Scientist: The target is an SCP domain-containing protein from Campylobacterota, possibly just one domain of it.

Its sequence is: MRAKPRRCGNKVYAAAKPLQWNDTLYKAAYEHSKDMAMCCHFSHEGSGRESDWTAKAQALGRCSSFVNRIENNGYTRHRTVAENIAYGANTLKDVMQQWISSEGHCRNIMNPTFTDFGMAKAAASDGRYYWTQTFGADIP

The starting design, a 63-residue minibinder, is: MITAEEVYEYIVKEFELKNVTEEDKQEILEIIKSNGYKEMSVERAAVKLAPILWDKGFAEKYN

Predicted complex (target, then binder):
Amino acid sequence: MRAKPRRCGNKVYAAAKPLQWNDTLYKAAYEHSKDMAMCCHFSHEGSGRESDWTAKAQALGRCSSFVNRIENNGYTRHRTVAENIAYGANTLKDVMQQWISSEGHCRNIMNPTFTDFGMAKAAASDGRYYWTQTFGADIP
Amino acid sequence: MITAEEVYEYIVKEFELKNVTEEDKQEILEIIKSNGYKEMSVERAAVKLAPILWDKGFAEKYN
């Protein structure tokens, strides 16, 4: 994904270390993908409904943020986190191409500060997928 | 328990790989086996490996 230099919009990013899979970032990505698919809600904010597990678990009284979801799922020792979302891609190939082709999403992927990632999808009732990719910079 | 072959088949589907050579199939199987795939779903194992497989160029080579 980021082992070669890549241009994101007008900025060229150098190659970065491979991201390491993180199960808690995966769980946060899965929660949000499922929430978006259940509610047909394409946003970085959670729905605040039952499928927004973090909002319910923490009794937030509002929609969860991606930081809330990442931390609620156990990724709590971090300097920074980020999230990419997509709708409609059917395969891993498609979603990765969509994100790489989008300046903001591409910059998250190529950001050398991030060390960890998770990614998940969920199918909506129309058969289309909502995707979430989560990134974290671990605190040593 | 899932098998490396199941993970391989999911990867072929999800990267839309066509006419993969036997040599490259064995390389992908080695990547799956080397990075651990047991005690997780086929989808989770494949997504975990996606960055490695992308960086090796298999998605570009077979599309």

Where is the site?

Colleague: It includes the target's N-terminal M1, R2 and A3, a hydrophobic surface of W21, Y26, L92, M96, F117 and M119, and the polar D23, T91, K93, D94 and K121. All structures and outcomes here are computed predictions, not laboratory measurements.

Scientist: The first trial is Y10->D + E14->T + D55->W. How does it fare?

Colleague: It is inferior to the start by the score. Originally, Y10 and E14 in binder helix 1 engage target K121, E14 also holds target T91, L92 and K93, and D55 in helix 3 hydrogen-bonds to the target's N-terminal backbone. The variant cannot be placed reliably, and no single edit can be blamed.

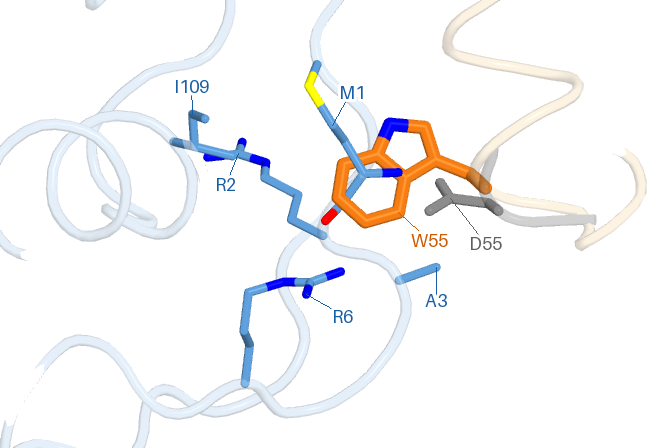
D55->W, overlaid on the earlier pose near target M1, R2 and A3, with the old side chain gray, the new one orange and target residues blue. These views use one predicted model apiece and draw its polar contacts as dashes; the text counts only contacts that most of the models share.

Scientist: What about R44->E, in helix 3?

Colleague: The score is about level, so the start remains the running best. A salt bridge with target D23 gives way to neighboring like charges, but both side chains lie against target W21 and Y26. That suggests the bridge is dispensable here.

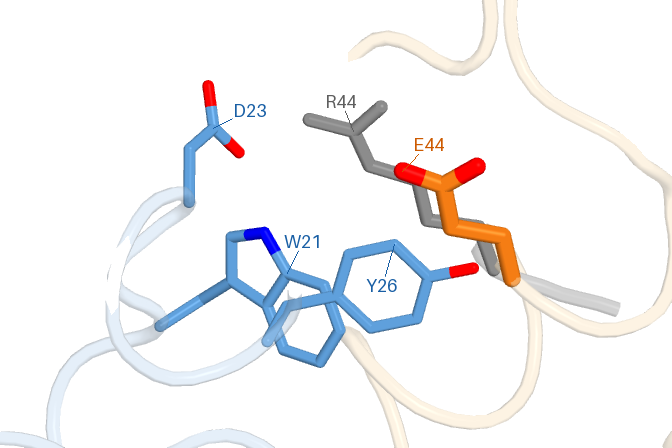
R44->E beside target W21, D23 and Y26.

Scientist: And F15->I, in helix 1?

Colleague: Essentially a tie, and it is not kept. Isoleucine, also hydrophobic, meets target L92 as phenylalanine does, although binder E14 and V47 stop packing there and binder D55 loses its hydrogen bond to target A3.

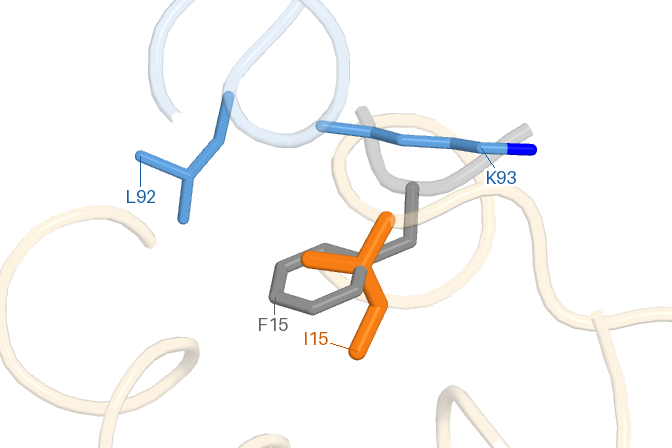
F15->I near target L92 and K93.

Scientist: What does E16->G do in the following loop?

Colleague: It makes the design inferior by the score, with no dependable pose. The glutamate hydrogen-bonds to target T91 and pairs with target K93. Glycine has no side chain for either job and may also loosen the loop.

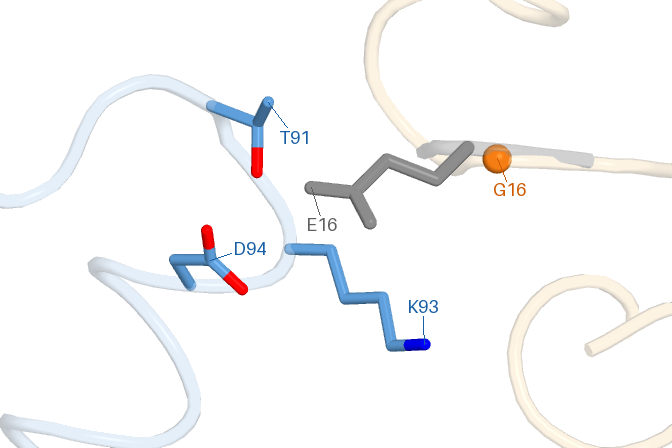
E16->G by target T91, K93 and D94.

Scientist: How about A50->V, in helix 3?

Colleague: That is superior by the score and becomes the running best. Alanine only grazes target M96, whereas valine rests against both L92 and M96, and binder W54 gains contact with target Q97. The added methyl groups probably fill spare hydrophobic space.

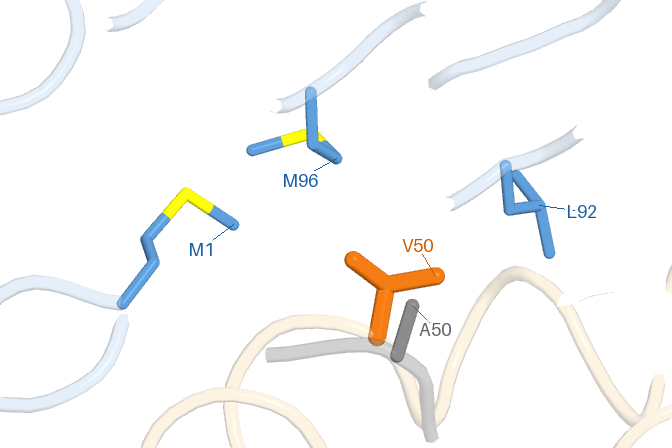
A50->V with target M1, L92 and M96.

Scientist: With that carried forward, what comes of D55->V?

Colleague: A far inferior design by the score, whose placement is uncertain. Aspartate hydrogen-bonds to the backbone of target M1, R2 and A3. Valine's side chain cannot, so the binder likely loses its hold on that terminus.

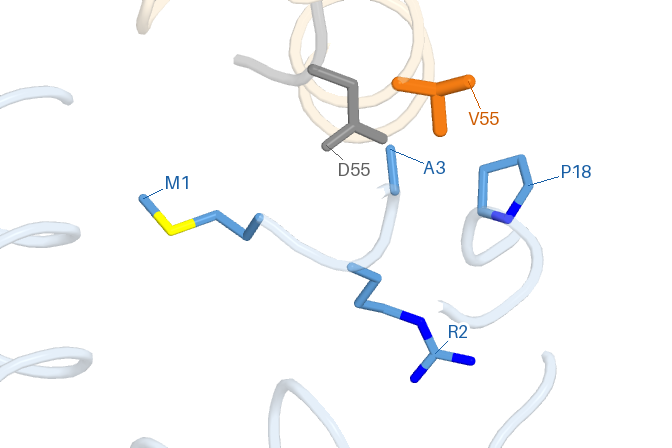
D55->V beside target M1, R2, A3 and P18.

Scientist: And R44->Q + K48->Y, both in helix 3?

Colleague: By the score, the pair is far inferior. In the running best, both residues lean on target W21, and the arginine also reaches target Y26 and D23. A rigid ring replacing flexible lysine might crowd the tryptophan, but there is no trustworthy pose, and the edits are not separated.

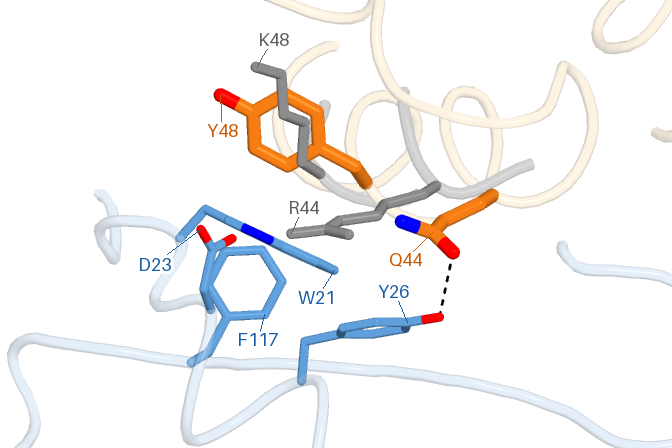
R44->Q + K48->Y near target W21, D23, Y26 and F117.

Scientist: What happens with E16->F + K48->M + P51->I?

Colleague: This trial is also far inferior by the score, and no clear complex emerges. It removes the glutamate that bonds to target T91 and K93, the lysine against target W21, and the helix 3 proline against target M1 and F117. Any of those losses could matter.

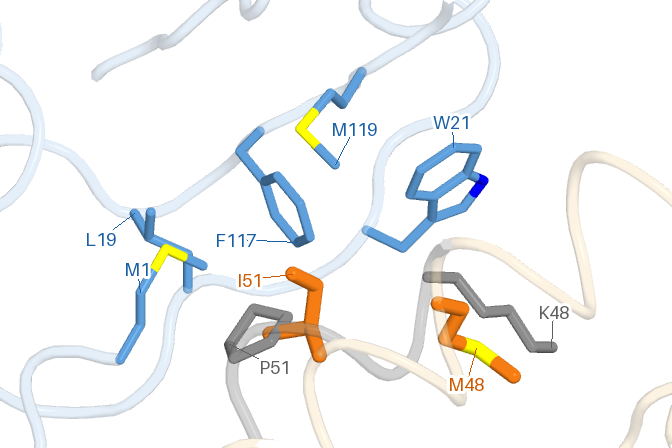
P51->I + K48->M among target M1, W21, F117 and M119.

Scientist: How does R44->F compare?

Colleague: It is inferior by the score. Phenylalanine still covers target W21 and Y26 but cannot pair with D23. Despite new contacts with target P18 and K4, binder V50 leaves target M96, W54 leaves target Q97, and P51 loses its backbone hydrogen bond to target M1. Since glutamate is tolerated without the bridge, these wider shifts seem the likelier cause.

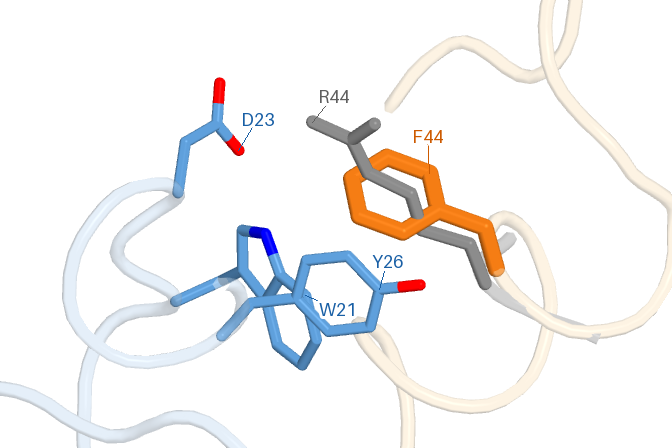
R44->F with target W21, D23 and Y26.

Scientist: What about V47->A, in helix 3?

Colleague: The score rates it superior, making it the running best. Valine touches target W21, L92 and M119, while alanine keeps only W21, and binder N63 stops packing against target K93. Those losses don't explain the gain, though a smaller residue may help the helix settle.

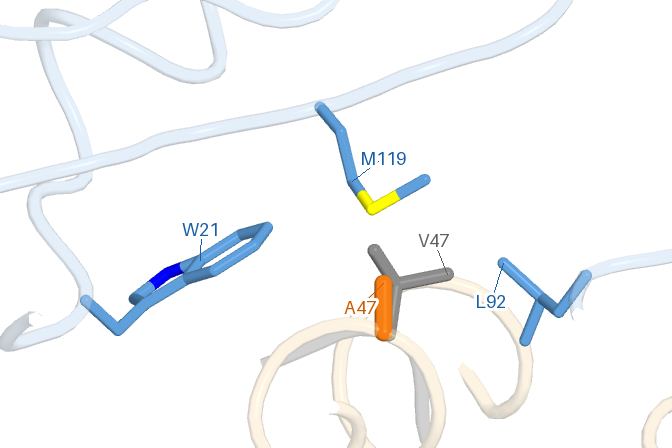
V47->A facing target W21, L92 and M119.

Scientist: From there, what does E16->Y give?

Colleague: A design far inferior by the score, with no settled pose. Here glutamate hydrogen-bonds to target T91 and lies along K93. Tyrosine adds bulk and removes a negative charge, but the contacts don't reveal what causes the drop.

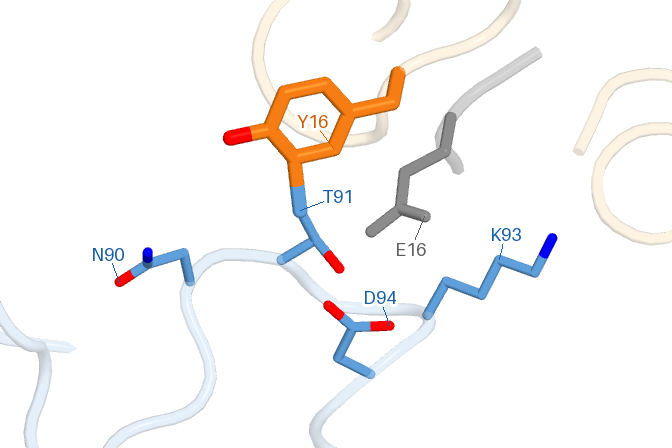
E16->Y near target N90, T91, K93 and D94.

Scientist: And R44->W + A47->V + W54->L, all in helix 3?

Colleague: Far inferior by the score. The trial puts a bulky ring where arginine meets target W21 and Y26, reverses the favorable alanine edit, and shrinks a tryptophan spanning target M1, K93, M96, Q97 and I100. The new pose is unreliable, and each edit's share is unknown.

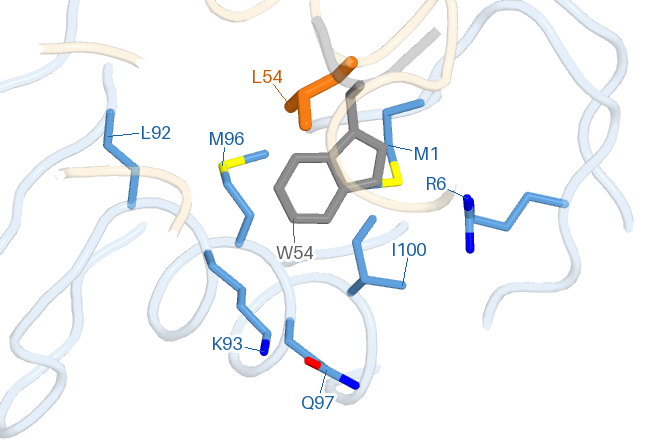
W54->L among target M1, K93, M96, Q97 and I100.

Scientist: How does R44->A + V50->H + P51->N turn out?

Colleague: It too is far inferior by the score. Alanine retains contact with target W21 and Y26. Histidine keeps target M96 but trades L92 for F117, while asparagine merely brushes target M1 and F117 and lacks proline's backbone hydrogen bond. Polar groups may suit this hydrophobic patch poorly, though no edit is isolated.

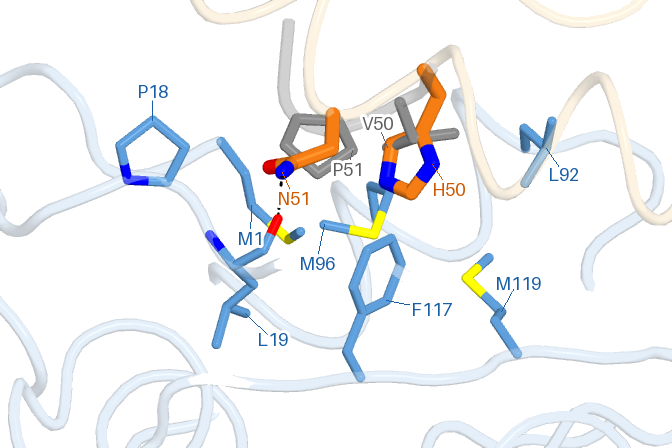
V50->H + P51->N near target M1, L92, M96 and F117.

Scientist: What about R44->M alone?

Colleague: The score puts it far inferior to the running best. Arginine lies over target W21 and Y26, and with methionine the binder finds no convincing position. Given phenylalanine's decline and glutamate's tie, this position may prefer a charged tip.

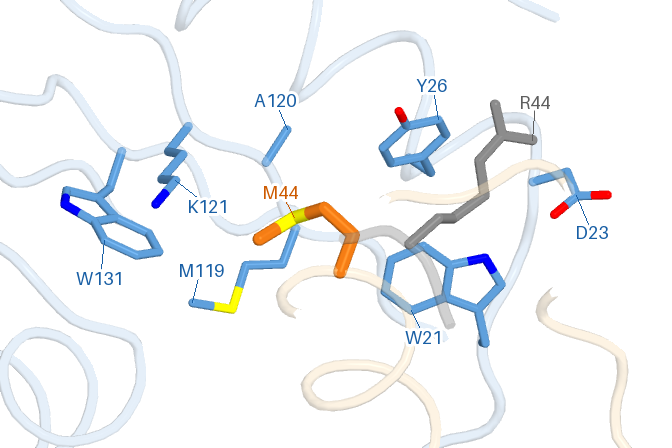
R44->M beside target W21, D23, Y26 and M119.

Scientist: And E16->Y + E43->D, in the loop and helix 3?

Colleague: Together they are superior by the score, and both are carried forward. Tyrosine keeps glutamate's contacts with target T91 and K93 and adds packing and a hydrogen bond with D94. Binder E43 has no consistent contact, D43 just skims target K121, and binder E14 loses its salt bridge to that lysine. Tyrosine alone is far inferior, so E43->D makes the difference in this pairing, though its contacts don't show why.

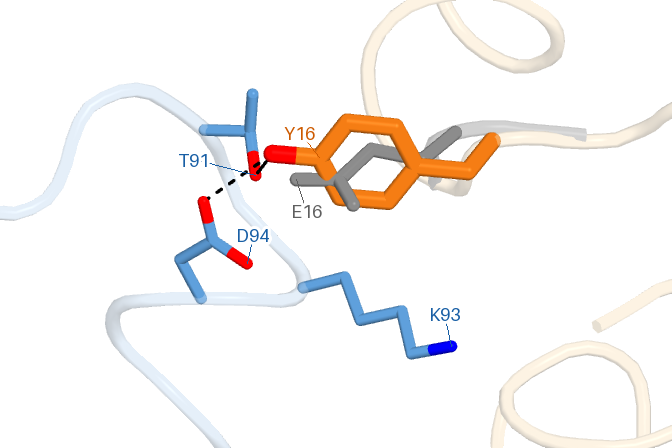
E16->Y with target T91, K93 and D94.

Scientist: What does F15->I do on this running best?

Colleague: Now it is far inferior by the score, and the pose is unresolved. The phenylalanine only lightly touches target L92 and K93, so contacts explain little. An edit that is neutral in one design can be costly in another.

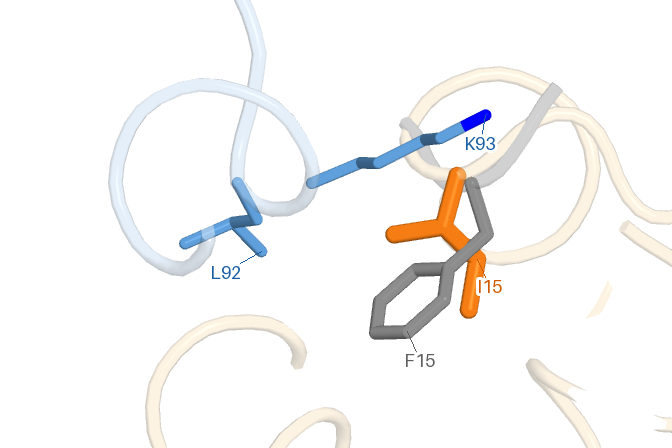
F15->I beside target L92 and K93.

Scientist: How about A46->V + N63->D?

Colleague: That pair is far inferior by the score, with no reliable placement. The alanine, in helix 3, is barely within reach of target L92, and the C-terminal asparagine hydrogen-bonds to target K93. Valine might crowd the helix, or aspartate alter that bond, but the trial cannot distinguish them.

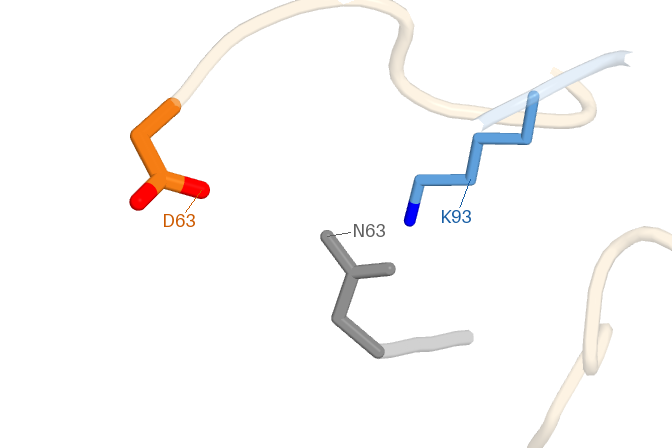
N63->D, overlaid on the earlier pose, near target K93.

Scientist: And Y16->Q + P51->A + W54->Y?

Colleague: The combination is superior by the score and becomes the running best. Glutamine gives up target T91 and D94 and hydrogen-bonds to K93. Alanine preserves the backbone hydrogen bond to target M1 and contact with F117. Tyrosine keeps target M1 and M96 but drops K93 and I100. Among other shifts, binder F15 settles against target L92 and K93, V50 reaches target M119, and R44 leaves target W21. Replacing proline may relax helix 3, but credit belongs to the set.

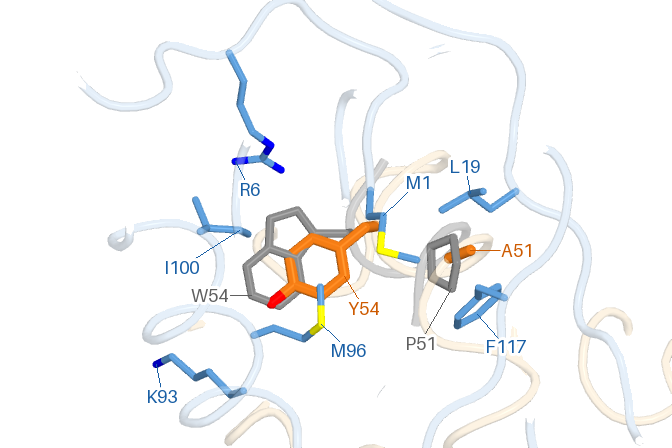
W54->Y + P51->A among target M1, K93, M96, I100 and F117.

Scientist: Which design is best overall?

Colleague: That one, far superior to the start by the score and with a confidently predicted interface. It carries E16->Q + E43->D + V47->A + A50->V + P51->A + W54->Y.

Its sequence is: MITAEEVYEYIVKEFQLKNVTEEDKQEILEIIKSNGYKEMSVDRAAAKLVAILYDKGFAEKYN

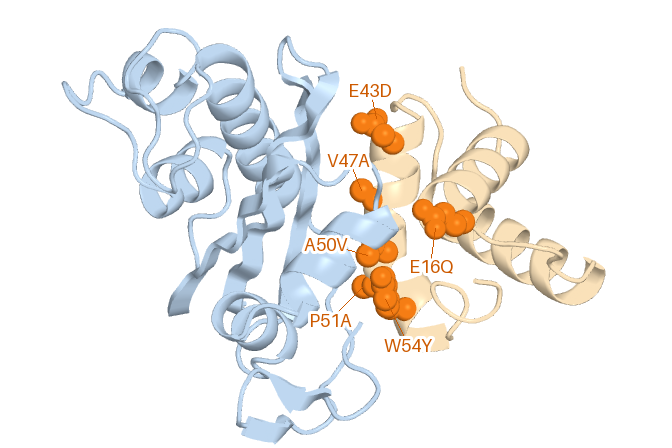
The final complex, with the target pale blue, the binder pale orange and side chains that differ from the start as orange spheres.

Scientist: So what does this target want from a binder?

Colleague: The predictions favor compact hydrophobic side chains along binder helix 3: alanine at 47 against target W21, valine at 50 against target L92, M96 and M119, and alanine or proline at 51 against target F117. An aromatic at 54 covers target M1 and M96, while long, charged residues at 44 and 48 lie on target Y26 and W21.

Around that core, they favor hydrogen bonds: binder D55 to the target's N-terminal backbone, Y10 to target K121, E14 to the target backbone around L92, and a polar residue at 16 to target T91 or K93. They disfavor valine at 55, glycine at 16, hydrophobic replacements at 44 and, less certainly, polar ones at 50 and 51. Binder F15 is safest kept, and the best choice at 16 depends on the rest of the design.